# Antibody edits against an acyl carrier protein

The target is an acyl carrier protein from Mycoplasmatota, one of a family of small proteins that hold growing fatty acid chains. The site lies on a largely helical surface rich in glutamate and aspartate.

Target sequence: MKNFYNYNMNKSVKEIVLNELKKYTKKSFGENTLLAELNIDSLDLAEIIIEAEEKFGIEIADEELMKVKTINDIILLIEKSKN

Starting antibody Fv: VH: QVQLTESGPGLVAPSQSLSITCTVSGFSLTRRRVHWVRQPPGKGLEWLVVIRALRGTYYNSALKSRLSISKDNSKSQVFLKMNSLQTDDTAMYYCARGRGAGYWGQGTTLTVSS VL: DIELTQSPATLSVTPGDSVSLSCRASQSVSSDLHWYQQKSHESPRLLIKYASELQSGIPSRFSGSGSGTDFTLSINSVETEDFGMYFCQQDESNEWTFGGGTKLEIK

In silico complex, binder last:
Amino acid sequence: MKNFYNYNMNKSVKEIVLNELKKYTKKSFGENTLLAELNIDSLDLAEIIIEAEEKFGIEIADEELMKVKTINDIILLIEKSKN
Amino acid sequence: QVQLTESGPGLVAPSQSLSITCTVSGFSLTRRRVHWVRQPPGKGLEWLVVIRALRGTYYNSALKSRLSISKDNSKSQVFLKMNSLQTDDTAMYYCARGRGAGYWGQGTTLTVSS
Amino acid sequence: DIELTQSPATLSVTPGDSVSLSCRASQSVSSDLHWYQQKSHESPRLLIKYASELQSGIPSRFSGSGSGTDFTLSINSVETEDFGMYFCQQDESNEWTFGGGTKLEIK
């Protein structure tokens, strides 16, 4: 069993996604904020997902990205793919 | 099976341009970023540039005026160009991939000398 | 710009000693801090990512700790194969930053 203090236990998918999004906007946002409201276009979304894929060792199909509209959609998509 | 391989001219005269290539396999350049990092002999690592999968590029701000990067996704090649070479550009040049970069090429040596 | 300061610059030790290498960031990098080993004439080898995540194939005598600005790489019972350079690196920002390195050498 991996030692809990060696695992990044204070970082969740939600926290990681919210922190990454700060690189793309200075606007306030929450889980239900639309990406369009943050001026995050489809290429920005793809880059965010690529970084998550690299970080978590997952692959996300392009067709799933087309369904993403809110920040929570990103979080749920990543959480689904980790399992 | 992820591999990155650098190739370049080896020896270049001052004031000339460097052109080096990173050839990748085991992943697509449309799905991953590639970084360039250099290391002068006996010194530390200096990050140069990243080319993103679908968006543009971030350059080391101190070197931005001399650097350009491009890629050919179908050939799995990333191209780094550096203009106005000087002797202190002598270094090993690496390409690398990953958050916590787990994949590095073997490097290619550039010597800038008359 | 985020600067990383590694200390000490050189550690001279006998095999079997335990050591700690320090990396200090000029501002918080959260846990986006990674450790590499580099032996003479080789590419950097990733040891630890995200401050404490030991990479596959790296001996369990290596461990990492810290968050924010202060980070430590620990080697319990140094072996002869461990001598070389050690670098920390951050990727919290879009630009990578490397520390200046710590040389681990035989006493």
């Amino acid at each position: 069993m991996k030692n809990f203090y060696n695992y990044n236990m204070n970082k969740s998918v939600k926290e990681i996604v919210l922190n990454e999004l700060k690189k793309y906007t200075k606007k306030s946002f929450g889980e239900n904020t639309l990406l369009a409201e943050l001026n995050i276009d489809s290429l920005d979304l793809a880059e965010i997902i690529i970084e998550a894929e690299e970080k978590f060792g997952i692959e996300i199909a392009d067709e799933e990205l087309m369904k993403v509209k809110t920040i929570n959609d990103i979080i749920l998509l990543i959480e689904k793919s980790k399992n | 099976q992820v591999q990155l391989t650098e190739s370049g001219p080896g020896l270049v005269a001052p004031s000339q341009s460097l052109s080096i290539t990173c050839t990748v396999s085991g992943f697509s350049l449309t799905r991953r970023r590639v970084h360039w990092v250099r290391q002068p002999p006996g010194k530390g690592l200096e990050w140069l540039v990243v080319i993103r999968a679908l968006r543009g590029t971030y350059y080391n701000s101190a070197l931005k005026s001399r650097l350009s990067i491009s890629k050919d996704n179908s050939k799995s090649q990333v191209f780094l160009k550096m203009n106005s070479l000087q002797t202190d550009d002598t270094a090993m040049y690496y390409c690398a991939r990953g958050r916590g970069a787990g994949y590095w090429g073997q490097g290619t040596t550039l010597t800038v000398s008359s | 710009d985020i600067e990383l300061t590694q200390s000490p610059a050189t550690l001279s030790v006998t095999p079997g000693d335990s050591v700690s290498l320090s990396c200090r960031a000029s501002q918080s990098v959260s846990s986006d801090l990674h450790w590499y080993q580099q032996k003479s004439h080789e590419s950097p080898r990733l040891l630890i990512k995200y401050a404490s995540e030991l990479q596959s194939g790296i001996p369990s005598r290596f461990s990492g700790s810290g968050s924010g600005t202060d980070f430590t790489l620990s080697i319990n019972s140094v072996e002869t194969e461990d001598f070389g350079m050690y670098f920390c690196q951050q990727d919290e920002s879009n630009e990578w930053t490397f520390g200046g390195g710590t040389k681990l050498e035989i006493k």

Every structure and every effect on binding here is a computed estimate, and none has been measured. H: and L: mark the antibody's heavy and light chains, and residues without a prefix belong to the target. Numbering is sequential along each chain. Each candidate is built on and compared with the current lead, initially the starting antibody.

## Candidate 1

H:Gly56, in CDR-H2, has no steady contact with the target. Is the H:Gly56His variant worth pursuing for binding?

Not on its own: predicted binding is about unchanged, so the lead stays. The histidine rests against Tyr24 and hydrogen-bonds to Glu47, but the pose shifts. H:Arg52 gains salt bridges to Glu20 and Glu51, while H:Arg32 loses its bridge to Glu54 and H:Arg33 its bridge to Glu47. The gains and losses may cancel.

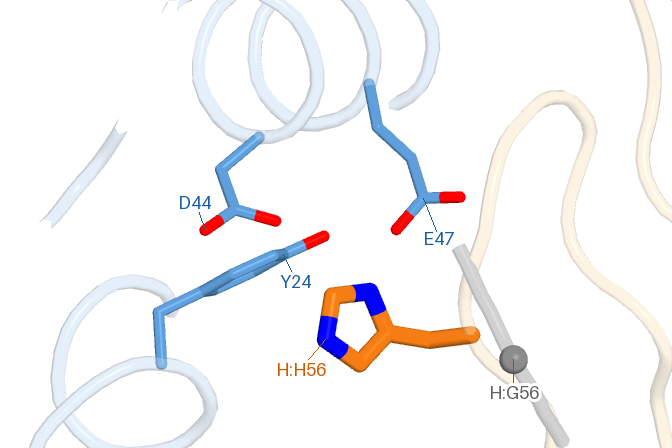
H:Gly56His near Tyr24, Asp44 and Glu47, with the old binder laid onto the new pose (old side chain gray, new orange, target residues blue). Each close-up shows one of several predicted models, with close polar atoms joined by dashes; some don't hold up in repeat predictions, and the text doesn't count them.

## Candidate 2

H:Ala53, in CDR-H2, makes a backbone hydrogen bond with Glu47. What effect does H:Ala53Leu have on affinity?

Predicted affinity falls sharply, and the edit is dropped. The complex cannot be modelled with confidence. Leucine may be too large for a position where the loop runs so close to the target helix.

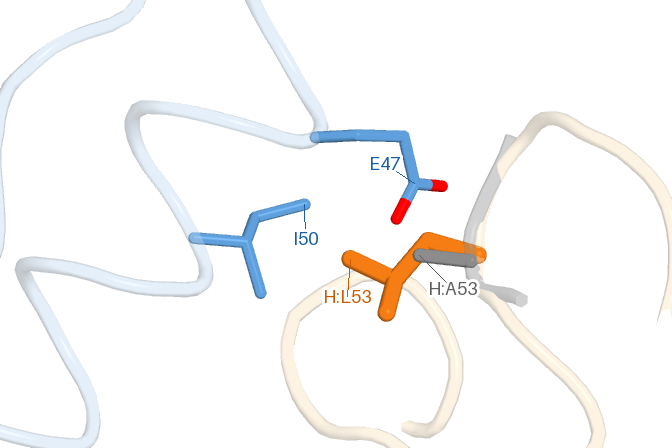
H:Ala53Leu with Glu47 and Ile50.

## Candidate 3

H:Arg31 in CDR-H1 forms salt bridges with Glu53 and Asp62. In CDR-H2, H:Arg52 lies against Glu47, and H:Arg55 pairs with Asp41 and Asp44 while touching Leu43 and Glu47. L:Tyr50 in CDR-L2 rests on Lys55. How would you characterise the impact of H:Arg31Glu + H:Arg52Tyr + H:Arg55Lys + L:Tyr50Arg on the bound state?

The bound state is predicted to be greatly destabilised, and the lead stands. No reliable pose emerges. Glutamate facing acids and arginine facing lysine could each be repulsive, but no single edit can be blamed.

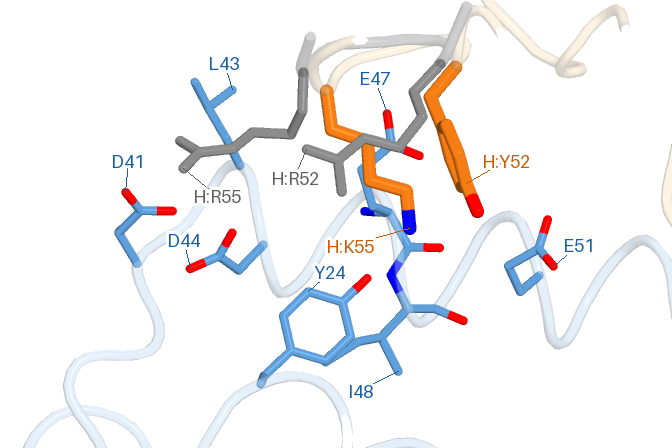
H:Arg55Lys and H:Arg52Tyr laid onto the earlier pose, near Tyr24, Asp41, Asp44 and Glu47.

## Candidate 4

H:Arg33, in CDR-H1, forms salt bridges with Glu47 and Glu51. Does H:Arg33Tyr cost us anything in binding?

Yes, the model loses binding, so arginine stays. Tyrosine hydrogen-bonds to the same glutamates and packs against Ile50 and Glu51. A bulky, neutral ring may suit this acidic spot too poorly to make up for the lost salt bridges.

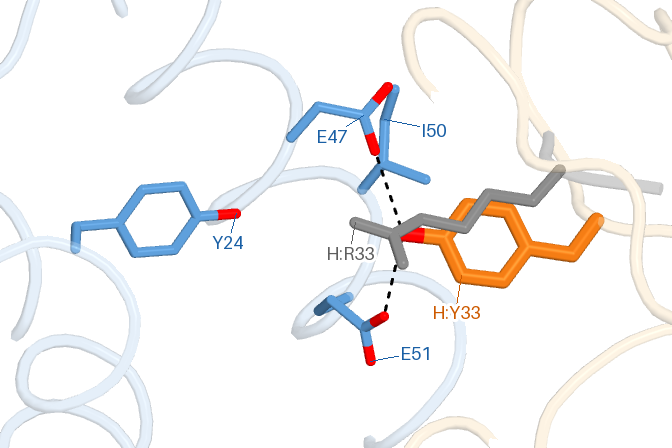
H:Arg33Tyr with Glu47, Ile50 and Glu51.

## Candidate 5

H:Arg31 pairs with Glu53 and Asp62, whereas L:Ser52 in CDR-L2 has no lasting target contact. Would H:Arg31Glu + L:Ser52Pro bind less well than the current lead?

Yes, it is expected to bind far less well and is set aside. Its placement on the target is uncertain. Charge reversal at H:31, shared with candidate 3, is a likely cause, although proline could also distort its loop.

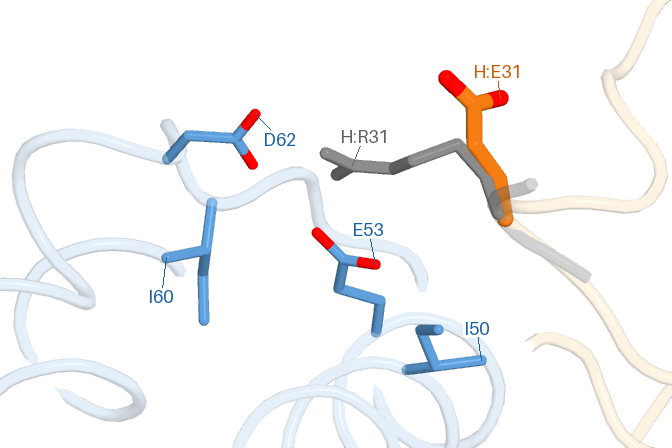
H:Arg31Glu with Ile50, Glu53, Ile60 and Asp62.

## Candidate 6

H:Leu54, in CDR-H2, packs against Ile50 and makes a backbone hydrogen bond with Glu47. Does H:Leu54Tyr damage binding?

It doesn't; predicted binding improves, and this becomes the current lead. Tyrosine keeps the backbone bond and spreads across Leu43, Ala46, Glu47 and Ile50. Its broad ring probably covers this partly nonpolar patch better than leucine does.

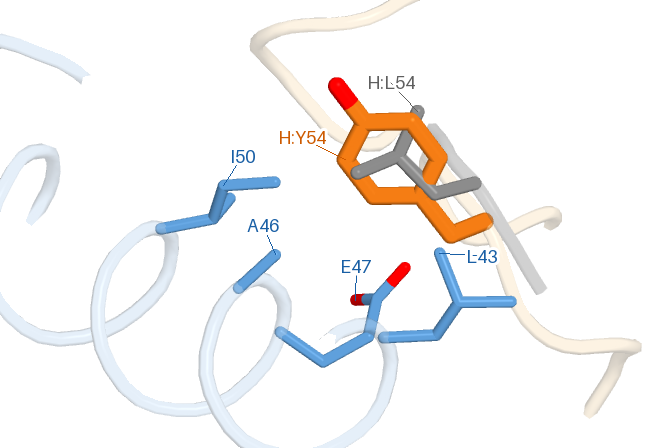
H:Leu54Tyr with Leu43, Ala46, Glu47 and Ile50.

## Candidate 7

H:Arg33 pairs with Glu47 and Glu51, and L:Tyr50 leans on Lys55. Neither H:Gly56 nor L:Ser93, in CDR-L3, steadily touches the target. Is H:Arg33Asn + H:Gly56His + L:Tyr50Asn + L:Ser93Asp worth pursuing?

Yes, it is predicted to bind better, and all these edits carry forward. H:Asn33 hydrogen-bonds to Glu51 and Glu54, H:His56 meets Tyr24 and Glu47, L:Asn50 bonds to the backbone of Lys55, and L:Asp93 forms a salt bridge with Lys23. H:Arg52 also reaches Glu20, while H:Tyr54 leaves Ile50.

The wider polar network may explain the gain. Credit belongs to the combination, particularly as the histidine alone made no clear difference.

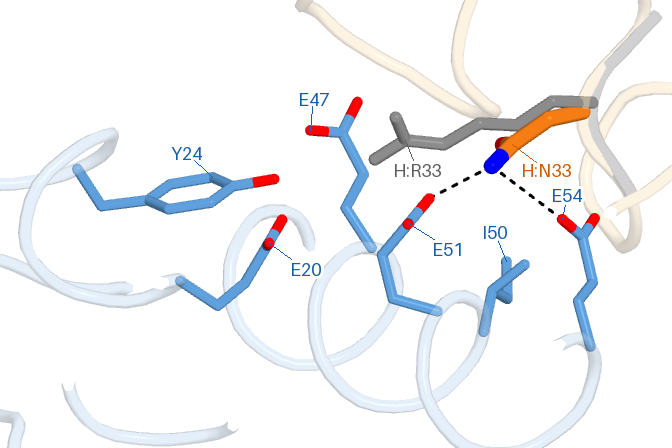
H:Arg33Asn with Glu47, Ile50, Glu51 and Glu54.

## Candidate 8

H:Arg52 now forms salt bridges with Glu20 and Glu51, hydrogen-bonds to Tyr24 and packs against Glu47, with Lys23 nearby. How does H:Arg52Asp affect affinity?

Computed affinity drops steeply, so arginine is kept. The model finds no convincing pose. Aspartate removes the salt bridges and puts a negative charge among glutamates, which presumably outweighs any attraction to Lys23.

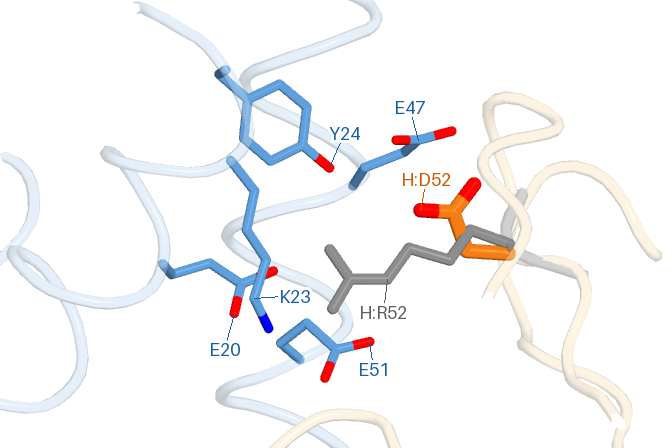
H:Arg52Asp laid onto the earlier pose, with Glu20, Lys23, Tyr24, Glu47 and Glu51.

## Candidate 9

H:Gly98, in CDR-H3, only grazes Glu54, and L:Ser28, in CDR-L1, makes no steady contact. What does H:Gly98Val + L:Ser28Pro do to the bound state?

It strongly destabilises the modelled complex and is not kept. Valine still just brushes Glu54, and proline gains no contact. Elsewhere, L:Asp93 loses its bridge to Lys23 and H:Arg32 stops packing against Glu54. These changes hardly explain so large a fall; either edit might restrict the shape of its loop.

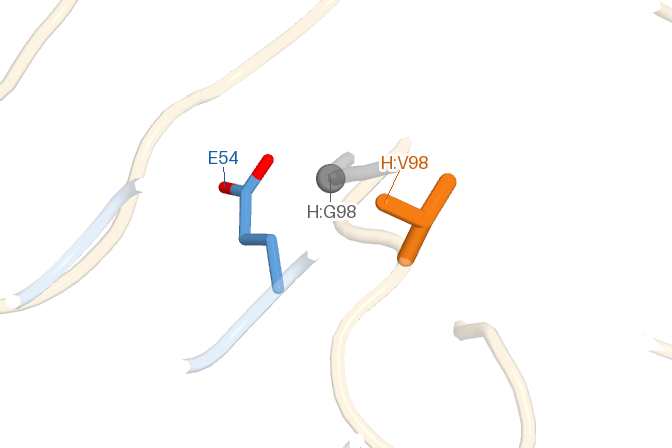
H:Gly98Val with Glu54.

## Candidate 10

H:Tyr54 covers Leu43, Ala46 and Glu47, while H:Gly98 skims Glu54. Is there a binding cost to H:Tyr54Phe + H:Gly98Leu?

Yes, the predicted cost is large, and the lead is unchanged. Phenylalanine reproduces the tyrosine's contacts, while leucine finds no steady partner. L:Asn50 lets go of Lys55, and L:Asp93 of Lys23. Together with candidate 9, this suggests that H:98 needs glycine's small size or flexibility, though neither candidate isolates it.

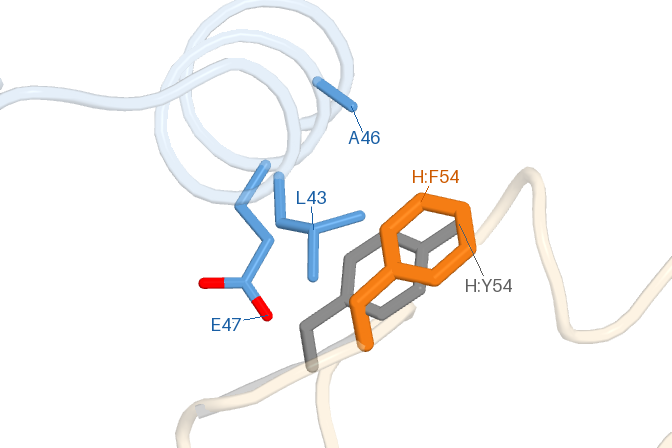
H:Tyr54Phe with Leu43, Ala46 and Glu47.

## Candidate 11

L:Ser30, in CDR-L1, lightly touches Met9 and Lys11. L:Asn94, in CDR-L3, hydrogen-bonds to Lys23. Would L:Ser30Trp + L:Asn94Ile bind less well than the current lead?

No, it is predicted to bind better and takes over as lead. Tryptophan lies across Met9, Asn10, Lys11 and Glu15, and isoleucine packs against Lys23. Nearby, L:Ser31 gains a hydrogen bond to Asn10, and L:Glu92 a backbone bond with Lys11. The pair probably helps by burying more surface, since even lysine offers a long hydrocarbon stem to pack against.

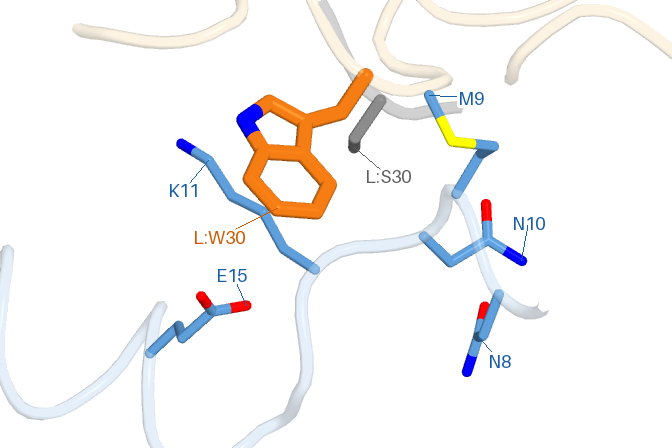
L:Ser30Trp with Met9, Asn10, Lys11 and Glu15.

## Candidate 12

H:Arg52 pairs with Glu20 and Glu51, and H:Arg55 with Asp41 and Asp44. Does H:Arg52Asp + H:Arg55Lys harm binding?

It does; predicted binding suffers badly, and both arginines stay. No dependable pose is found. The aspartate was enough to do this in candidate 8, so the result says little about lysine at H:55.

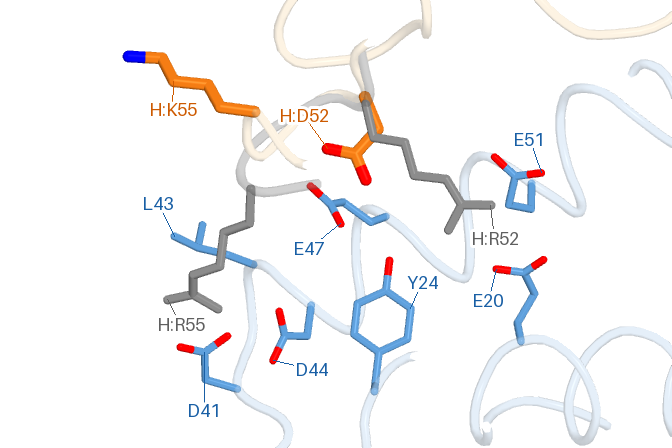
H:Arg52Asp + H:Arg55Lys laid onto the earlier pose, with Glu20, Asp41, Asp44 and Glu51.

## Candidate 13

Besides their salt bridges, H:Arg52 hydrogen-bonds to Tyr24 and H:Arg55 packs against Leu43. Is H:Arg52Gly + H:Arg55Asn worth pursuing for binding?

No, it is expected to bind far worse and is discarded. The model cannot settle on a pose. No negative charge is added here, so simply losing these long, positive side chains appears to be enough.

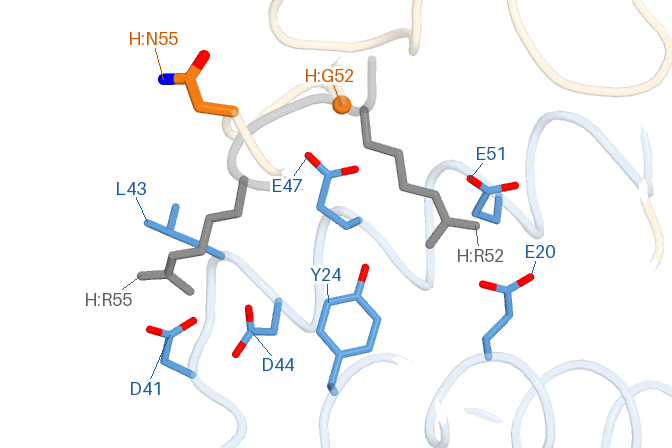
H:Arg52Gly + H:Arg55Asn with Glu20, Tyr24, Asp41, Asp44 and Glu51.

## Candidate 14

H:Arg32, in CDR-H1, pairs with Glu53 and rests on Glu54. H:Tyr54 packs against Leu43, Ala46 and Glu47. What effect does H:Arg32Lys + H:Tyr54Gly have on affinity?

There is no discernible effect on predicted affinity, and the lead stays. Lysine pairs with Glu59 instead, and glycine retains only the backbone bond to Glu47. H:Arg31 gains a bond to the backbone of Ile60, and H:His56 packs against Glu47. These contacts may offset the missing ring, which seems useful in candidate 6 but dispensable here.

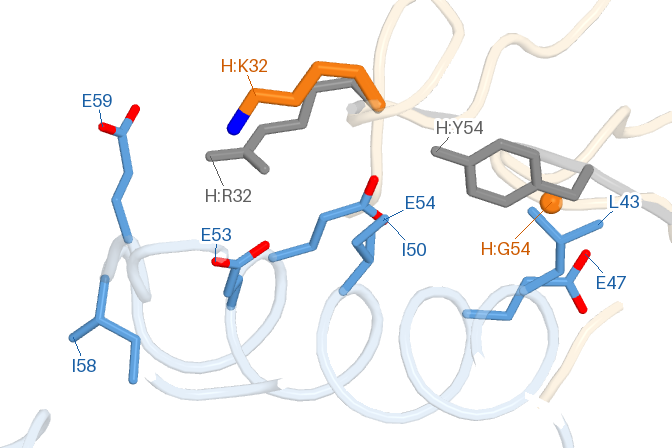
H:Arg32Lys + H:Tyr54Gly with Leu43, Glu47, Glu53, Glu54 and Glu59.

## Candidate 15

In CDR-L1, L:Ser31 hydrogen-bonds to Asn10 and L:Asp32 forms a salt bridge with Lys55. How does L:Ser31Tyr + L:Asp32His affect the bound state?

The modelled complex is much less stable, so neither edit is kept. Tyrosine packs against Met9 and histidine against Lys55, replacing the polar bonds. H:Asn33 loses its bond to Glu51, and H:Arg99 now sits close to the like-charged Lys55. Removing the aspartate may leave those positive charges poorly balanced, though the tyrosine could also contribute.

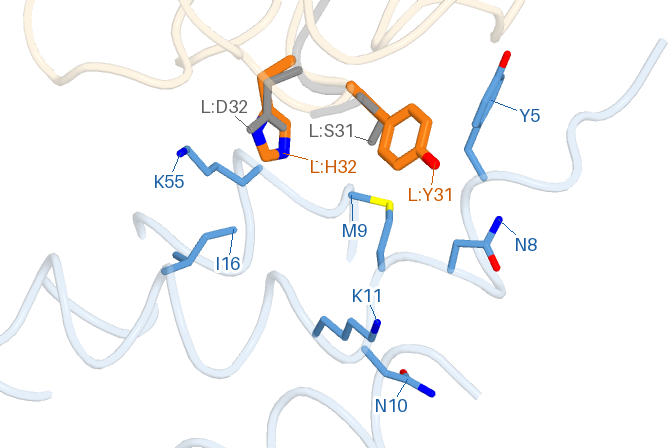
L:Ser31Tyr + L:Asp32His with Met9, Asn10, Lys11 and Lys55.

## Candidate 16

H:Asn33 bonds to Glu51 and Glu54, H:Tyr54 covers Leu43, Ala46 and Glu47, H:His56 meets Tyr24 and Glu47, and L:Ile94 lies against Lys23. Does H:Asn33Ser + H:Tyr54Leu + H:His56Gly + L:Ile94Ser cost us anything?

Yes, much of the predicted binding is lost, and the lead holds. H:Ser33 bonds to Glu54 but not Glu51, H:Leu54 packs against Ala46 and Ile50, H:Gly56 has no steady contact, and L:Ser94 scarcely reaches Lys23. H:Arg32 also loses its bridge to Glu53. Shrinking so many side chains probably loosens the interface cumulatively.

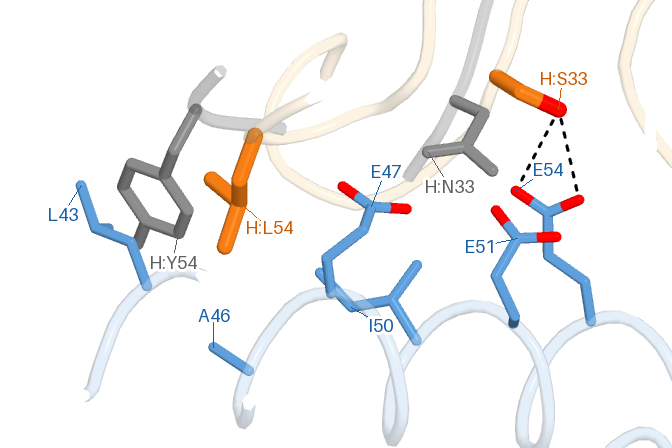
H:Tyr54Leu + H:Asn33Ser with Leu43, Ala46, Ile50, Glu51 and Glu54.

## Candidate 17

H:Arg99, in CDR-H3, pairs with Glu51 and packs against Glu54 and Lys55. L:Trp30 covers Met9, Asn10, Lys11 and Glu15. Would H:Arg99Met + L:Trp30Ser bind less well than the current lead?

Yes, it is predicted to bind less well and is passed over. Methionine preserves the packing and a backbone bond to Glu54 but cannot form the salt bridge. Serine makes no steady contact, and L:Glu92 loses its backbone bond with Lys11. Either edit could account for the decline.

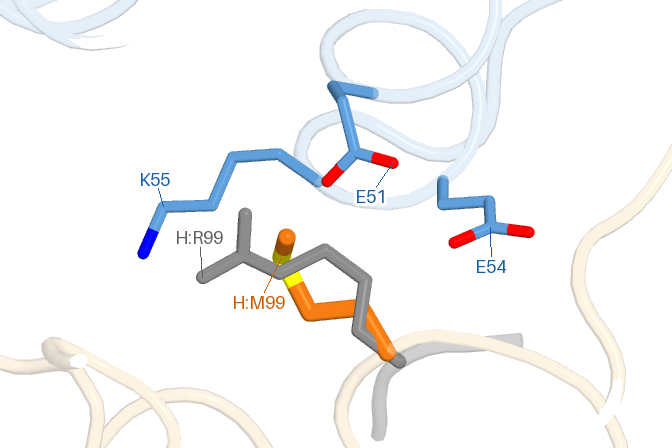
H:Arg99Met with Glu51, Glu54 and Lys55.

## Candidate 18

H:Asn33 bonds to Glu51 and Glu54, H:Arg55 pairs with Asp41 and Asp44, H:His56 touches Tyr24 and Glu47, and L:Trp30 lies over the loop around Met9. Does H:Asn33Ser + H:Arg55Lys + H:His56Gly + L:Trp30Gly damage binding?

It does; computed binding weakens, and the edits are dropped. Lysine keeps the salt bridges to Asp41 and Asp44, but serine no longer reaches Glu51 and neither glycine makes steady contact. Those lost contacts seem a likelier cause than the lysine.

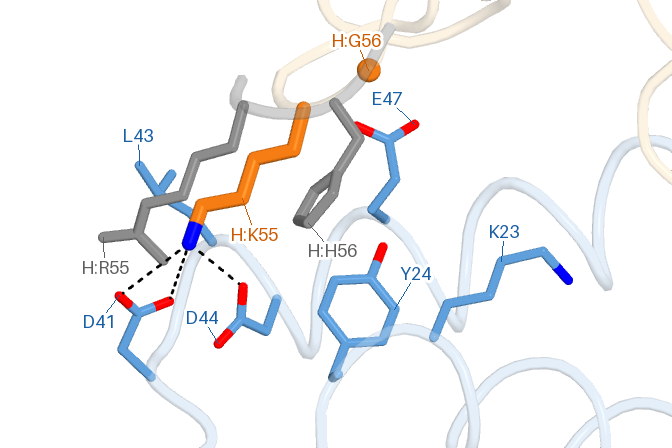
H:Arg55Lys + H:His56Gly with Tyr24, Asp41, Asp44 and Glu47.

## The overall best design

Candidate 11 is the best overall. It carries H:Arg33Asn + H:Leu54Tyr + H:Gly56His + L:Ser30Trp + L:Tyr50Asn + L:Ser93Asp + L:Asn94Ile. It is predicted to bind far better than the starting antibody, with a confidently modelled interface.

Final sequence: VH: QVQLTESGPGLVAPSQSLSITCTVSGFSLTRRNVHWVRQPPGKGLEWLVVIRAYRHTYYNSALKSRLSISKDNSKSQVFLKMNSLQTDDTAMYYCARGRGAGYWGQGTTLTVSS VL: DIELTQSPATLSVTPGDSVSLSCRASQSVWSDLHWYQQKSHESPRLLIKNASELQSGIPSRFSGSGSGTDFTLSINSVETEDFGMYFCQQDEDIEWTFGGGTKLEIK

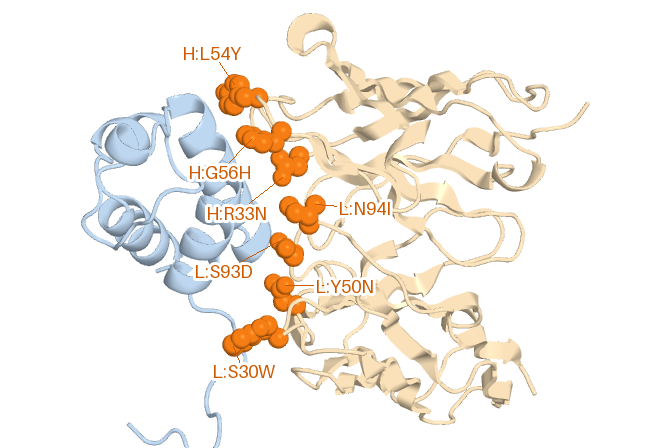
The final complex, with the target pale blue, the binder pale orange and side chains that differ from the start as orange spheres.

## What this target wants from a binder

The predictions favor positive heavy-chain residues facing the target's acids: H:Arg52 at Glu20 and Glu51, H:Arg31 at Glu53 and Asp62, H:Arg55 at Asp41 and Asp44, and H:Arg99 at Glu51. The evidence is clearest for H:Arg52, and lysine can make salt bridges at H:32 and H:55. Compact, polar H:Asn33 and the hydrogen-bonding H:His56 work as part of a combination.

On the light chain, they favor acids at L:32 and L:93 opposite Lys55 and Lys23, and small hydrogen-bonding residues at L:31 and L:50. Packing comes from L:Trp30 on the Met9 loop, L:Ile94 on Lys23 and, less critically, H:Tyr54 by Leu43 and Ala46.

They disfavor an acid at H:52, leucine at H:53 and tyrosine at H:33. On evidence from combined edits only, they also disfavor an acid at H:31, bulk at H:98 and rings in place of L:Ser31 and L:Asp32.